Nanobody variants against a pre-crRNA processing endonuclease

The nanobody covers a patch of strands and neighbouring loops on a pre-crRNA processing endonuclease, where serines, threonines and glutamines lie among aromatic, aliphatic and a few charged side chains. All structures and outcomes here are computed, not measured, with each mutation's effect inferred from how a model rates the predicted interface.

Target sequence: MNSTITFRVWGRQALFTDPVTKIGGEKFSYQVPTYEAIKGILKSIYWKPTLIWHIDKIRVMKPIRTQSKSTKPLDWNGGNTLAIYTFLQDVEYQVQAHFTWNEYWDELKNDRNLGKHMAIAERMLERGGRQDIFLGTRDCQGYVEPCEFGSPSRDGKAGFYDDIDNLDFGLMFHSFGYPEETGKHELISRFWQANMQYGVIEFPSVNDNTGRLKTRFIRNMQPEKPFKRGENVKPVEDEAKELGL

Starting binder, the first incumbent: QVQLVESGGGLVQPGGSLRLSCVASGFTFSSRRLKIIGWFRQAPGKEREGLSLINPNDGDKTSYSDSVKGRFTISRDNAKNTVYLQMNSLKPEDTAVYYCIAVLLGGARPQAYWGQGTQVTVSS

Computed backbone of the complex, before any changes:
Amino acid sequence: MNSTITFRVWGRQALFTDPVTKIGGEKFSYQVPTYEAIKGILKSIYWKPTLIWHIDKIRVMKPIRTQSKSTKPLDWNGGNTLAIYTFLQDVEYQVQAHFTWNEYWDELKNDRNLGKHMAIAERMLERGGRQDIFLGTRDCQGYVEPCEFGSPSRDGKAGFYDDIDNLDFGLMFHSFGYPEETGKHELISRFWQANMQYGVIEFPSVNDNTGRLKTRFIRNMQPEKPFKRGENVKPVEDEAKELGL
Amino acid sequence: QVQLVESGGGLVQPGGSLRLSCVASGFTFSSRRLKIIGWFRQAPGKEREGLSLINPNDGDKTSYSDSVKGRFTISRDNAKNTVYLQMNSLKPEDTAVYYCIAVLLGGARPQAYWGQGTQVTVSS
């Protein structure tokens, strides 16, 4: 099944964090996007419970630059007077991703129309996403557009790290695993040893069985309520027809 | 191993001055890994309060909370791996445990490191 989509995403600032590792009142961005952050961007472009997005790889186009900022919260309650945030500045990434059918929702088998989902996803990407794009937090607006993976940056330049053969980032949050994706009534987190080769970060698959992902149990969790085509999920053919696809 | 050790606290009368020092080990202040160095404090029964920060990656730009601006001055000495807080015109409200903080990039993202704190008491 060929469900591959490629695009670029960029913005003035980004704050790629995770809710699993807490750092006092301070928020510090990872140096590169997490798998979960890119999956969130894909969901803002186009998502239905019928499919699961998988991120294959990203290409880092711009120098990794951090900026620390002090924020003075309202001191009405006598609380914090300075908080520390570390943002990424001026970011641009190329993304290659694909989707698979969500086999947890058997009732959505009749919604598994590859051509229609691809057409809608590509149309939503051309329009800059179905929803607003954010880079790790709602304060960091992002933008998306179609892009061939490996093409020049938006400025017509080569990727900044294209000639760097390896850059290790160390242990990094990858993603959450939800019951509707794993088939288990639990919430897990996944971590990996992140690296970049020639400007490209290749993510391990969430289905990796070679030990590249370190999983941690968070809590028991029940799946969402059932999805039913024509009730709480509009048939993909109807959505495509409304868009002239 | 990253460590921060504060010193220079004590008892002082209102209107007086103190100079706090924080000596770092396990990294150097000249390192590009250092994203923030500075001072917080915590008074009994209150939340931790940020006082002053130096941003080495932005031309050593300094920041001050409104409660201390004009009275406190942050500085550092890279040769001694030490950050200072000069505290003038001290008030009873400045009574707190003062903590040194460093934010270092050492892996996938920056991490905050804290000292054990030094007590400052402003009382007649």

What does L53T do in the binder's CDR2, where leucine rests against the target's Ser70, Leu82 and Ile84?

Prediction: Computed binding goes up sharply, and this mutant becomes the incumbent. Thr53 keeps touching Ile84 and hydrogen-bonds to Ser70, while binder Gly50 gains a backbone bond with target Leu82. A smaller, polar side chain probably suits the serine and lets the backbones approach.

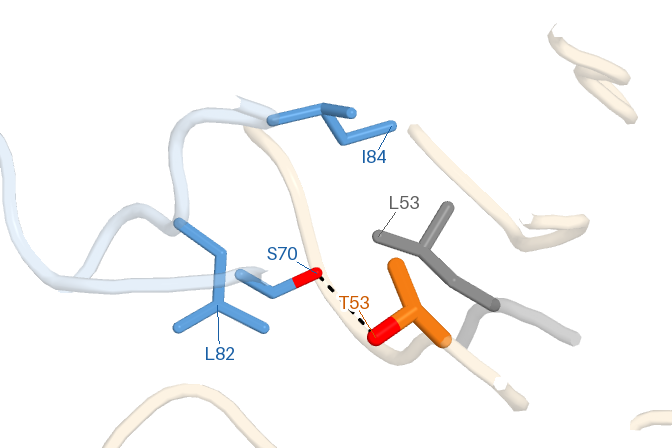
L53T beside target Ser70, Leu82 and Ile84, with the old side chain gray, the new one orange and target residues blue. These views use one predicted model apiece and draw its polar contacts as dashes; a bond that most other predictions lack is treated as absent in the text.

What about R109K in CDR3, where arginine forms a salt bridge with target Asp18, hydrogen-bonds to Thr21 and lies against Tyr30?

Prediction: The mutant ranks about level, so the incumbent stays. Lysine retains the salt bridge and the Tyr30 contact, suggesting that the Thr21 bond adds little.

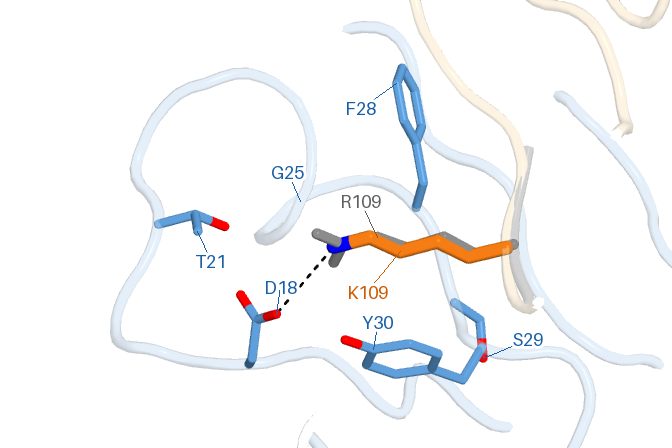
R109K near target Asp18, Thr21 and Tyr30.

How does P110E fare, replacing a CDR3 proline that sits against target Phe28 and Thr86?

Prediction: It ranks lower than the incumbent. Glutamate hydrogen-bonds to target Thr66, Ser68 and Thr86, but the Phe28 contact disappears, as does binder Lys35's bond to Thr66. The new bonds may not repay the cost of partly burying a charge and loosening the loop.

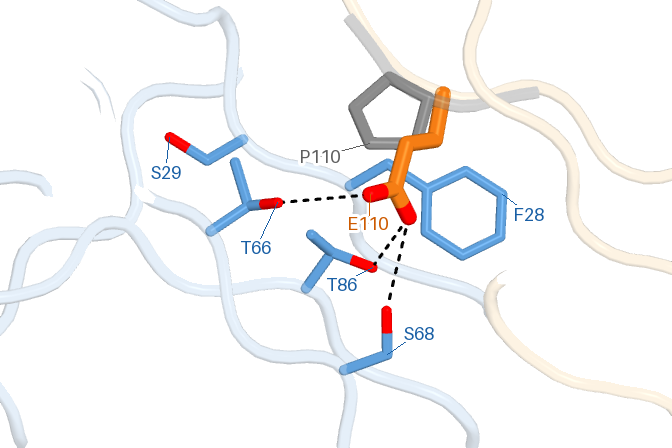
P110E among target Phe28, Thr66, Ser68 and Thr86.

What follows from L105F, at a CDR3 leucine touching target Gln31?

Prediction: Computed binding goes down. Phenylalanine still meets Gln31, but binder Lys35 loses its bond to target Thr66, and binder Ile36 leaves target Ser68. The ring may displace its neighbours without adding anything.

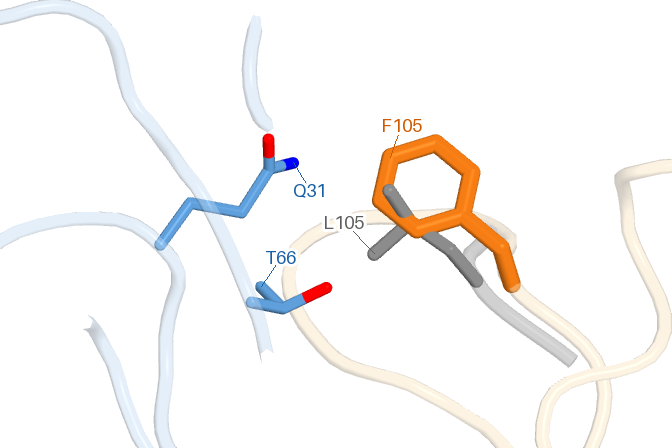
L105F with target Gln31 and Thr66.

What if N57D and A108P come together? Asn57 in CDR2 has no steady partner, while Ala108 in CDR3 touches target Tyr30 and Phe169 and pairs its backbone with those of Gln31 and Phe169.

Prediction: This mutant is more likely to bind, by the model, and both mutations carry forward. Pro108 keeps those contacts except the Phe169 backbone bond, and Asp57 only grazes target Thr66, Gln67 and Ser68. Proline may stiffen the loop usefully, but neither mutation is tested alone.

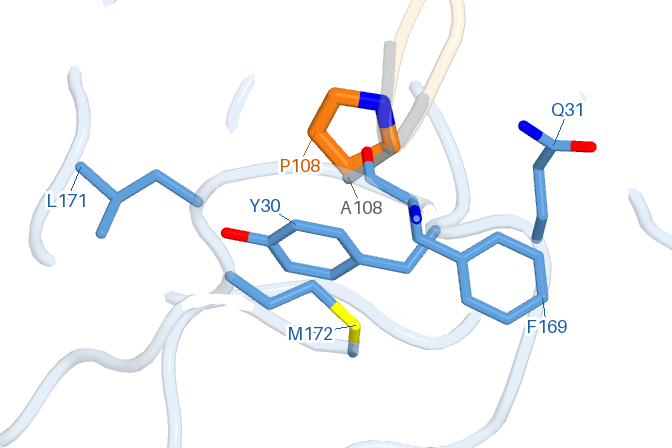
A108P beside target Tyr30, Gln31 and Phe169.

What does N55L do in CDR2, where asparagine touches target Ser68 and hydrogen-bonds to its backbone?

Prediction: The mutant ranks higher and takes over as incumbent. Leucine gives up the bond and lies along target Ser68 and Lys69, while binder Asp57 settles against Ser68. In this setting, the added packing seems to outweigh the lost bond.

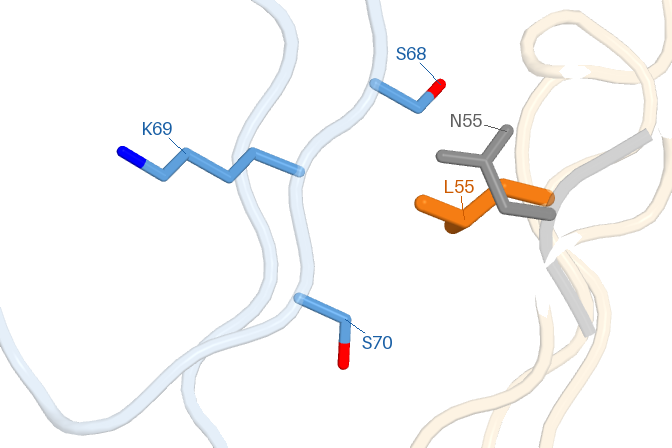
N55L along target Ser68, Lys69 and Ser70.

How do K35E and R109K fare together? Lys35 in CDR1 hydrogen-bonds to target Thr66 and, through its backbone, Ser68; Arg109 engages target Asp18, Thr21, Ser29 and Tyr30.

Prediction: Computed binding falls. Glu35 still bonds to Thr66 and Ser68, and Lys109 keeps Asp18 and Tyr30, but binder Asp57 loses its hold on Ser68. Since R109K alone makes little difference earlier, suspicion falls on the charge reversal, which may repel Asp57.

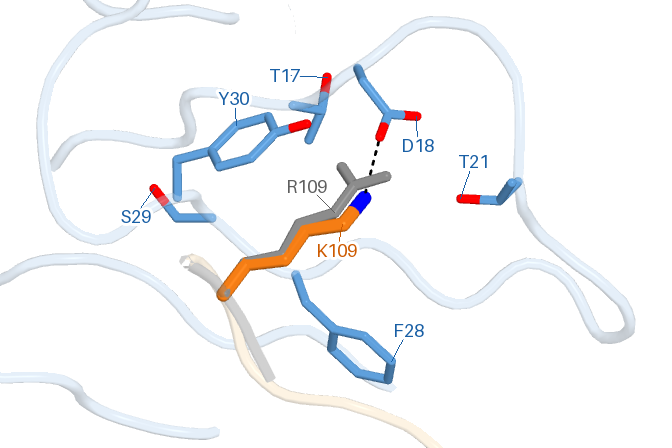
R109K with target Asp18, Thr21, Ser29 and Tyr30.

What about I36E with A112W? Ile36 in CDR1 leans on target Ser68 and Ile84, and Ala112 in CDR3 on target Phe28.

Prediction: The mutant ranks far lower. It docks differently, with Glu36 forming a salt bridge to target Lys69 and Trp112 against target Leu74 and Leu82. The original fit probably cannot accommodate the charge, the bulk or both.

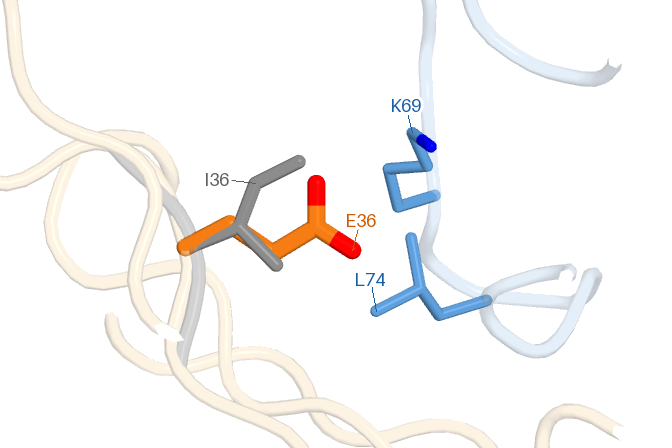
I36E near target Lys69 and Leu74, with the incumbent overlaid on the mutant's pose.

What happens with L105V and P110N, where the leucine touches target Gln31 and the proline meets target Phe28 and Thr86?

Prediction: By the model, binding is much less likely. No reliable placement emerges, so contacts cannot explain the drop, though losing proline may relax CDR3.

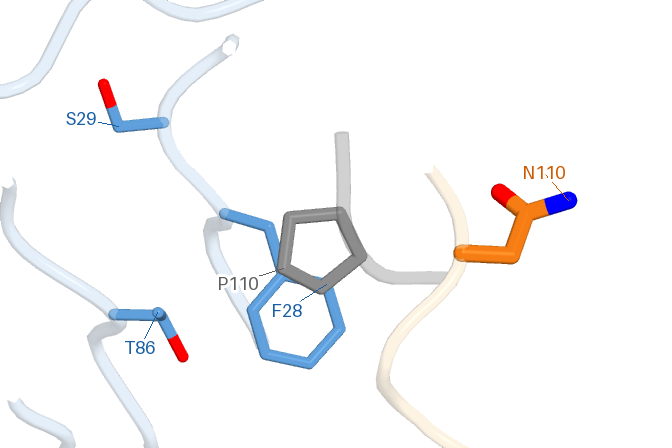
P110N beside target Phe28, Ser29 and Thr86.

And D58T with P110W? Asp58 in CDR2 rests on target Gln67, and Pro110 still meets Phe28 and Thr86.

Prediction: Computed binding drops steeply. Trp110 touches Phe28 but not Thr86, Thr58 only brushes Gln67, and binder Asp57 lets go of target Ser68. Tryptophan may be too large here, although D58T could share the blame.

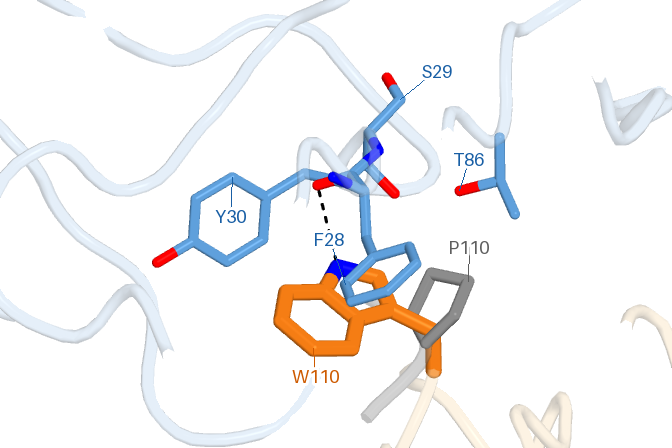
P110W among target Phe28, Ser29, Tyr30 and Thr86.

What do K35V and I101R do? Lys35 bonds to target Thr66 and Ser68, while Ile101 in CDR3 just reaches target Ile84.

Prediction: The mutant ranks far below the incumbent, and the model cannot place it with confidence. Losing lysine's bond or bringing a charge near nonpolar Ile84 could each be responsible.

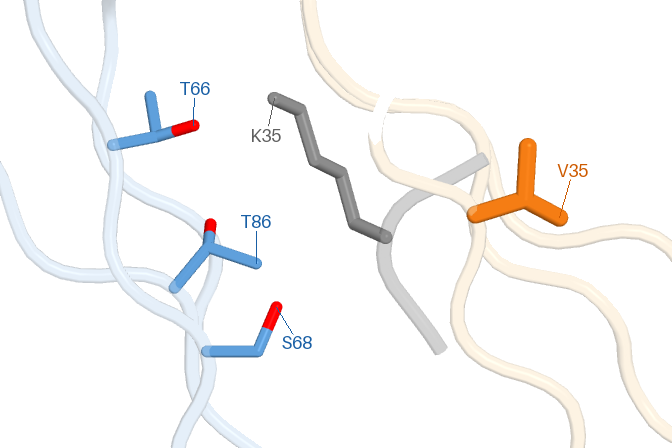
K35V near target Thr66, Ser68 and Thr86, with the mutant overlaid on the incumbent's pose.

What comes of combining I36V, L55N, G107M and R109K? Ile36 touches target Ser68 and Ile84, and Leu55 target Ser68 and Lys69. In CDR3, Gly107's backbone bonds to target Gln31, and Arg109 engages target Asp18, Thr21, Ser29 and Tyr30.

Prediction: Computed binding goes up, making this the incumbent. Val36 keeps Ile84, the restored Asn55 hydrogen-bonds to target Ser68 and Ser70, Met107 lies against target Gln31 and Phe169, and Lys109 retains only Tyr30. Methionine's extra surface may offset the lost salt bridge, but no single mutation can be credited, and asparagine need not be better than leucine at position 55.

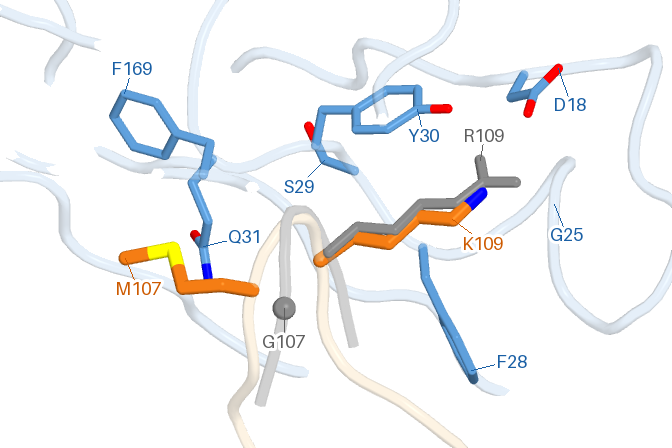
R109K and G107M with target Asp18, Tyr30, Gln31 and Phe169.

How do G106S and P108W fare in CDR3? Both old residues bond through their backbones to target Gln31, and Pro108 also nestles against target Tyr30, Phe169 and Met172.

Prediction: The mutant is far less likely to bind, by the model. Ser106 has no lasting partner, and Trp108 keeps only Phe169. The turn probably depends on glycine's flexibility, a compact residue at 108, or both.

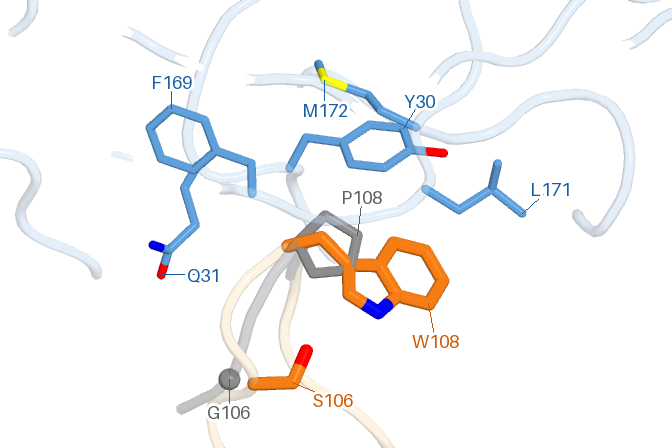
P108W and G106S near target Tyr30, Gln31, Phe169 and Met172.

What about D58L, I101W, K109N and P110T together? Asp58 skims target Gln67, while Ile101, Lys109 and Pro110 touch target Ile84, Tyr30 and Thr86, respectively.

Prediction: It ranks much lower, and the incumbent stays. With no trustworthy arrangement of the complex, the contacts offer no explanation.

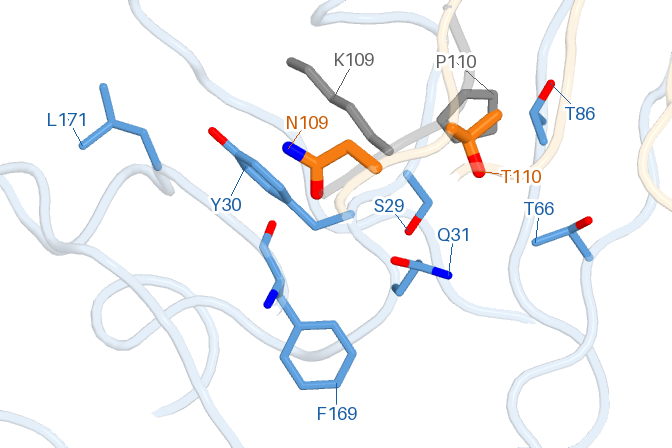
K109N and P110T with target Tyr30, Gln31 and Thr86.

The best design overall carries I36V, L53T, N57D, G107M, A108P and R109K. It ranks far higher than the start, and its interface is confidently predicted.

Final sequence: QVQLVESGGGLVQPGGSLRLSCVASGFTFSSRRLKVIGWFRQAPGKEREGLSTINPDDGDKTSYSDSVKGRFTISRDNAKNTVYLQMNSLKPEDTAVYYCIAVLLGMPKPQAYWGQGTQVTVSS

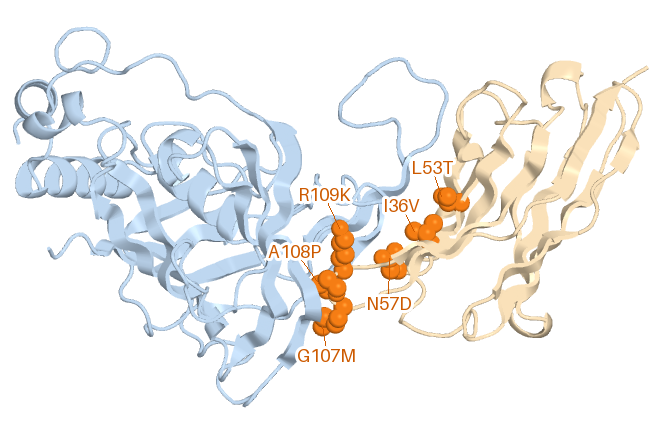
The whole final complex, with the target pale blue, the binder pale orange and side chains that differ from the start as orange spheres.

Along the target's strands, the predictions favor small polar partners beside nonpolar packing. Binder Thr53, facing target Ser70, gives the clearest single gain. Binder Lys35 and Asp57 hydrogen-bond along target Thr66 to Ser68, position 55 accepts leucine or asparagine, and aliphatic residues at 36 and 101 cover target Ile84.

In CDR3, they favor Gly106, Met107 and Pro108 against the patch formed by target Tyr30, Gln31 and Phe169, arginine or lysine at 109, and proline at 110, since every mutant replacing it ranks lower. They argue against phenylalanine at 105 and, less certainly because the mutations come in groups, against acids at 35 or 36, arginine at 101, and tryptophan at 101, 108, 110 or 112.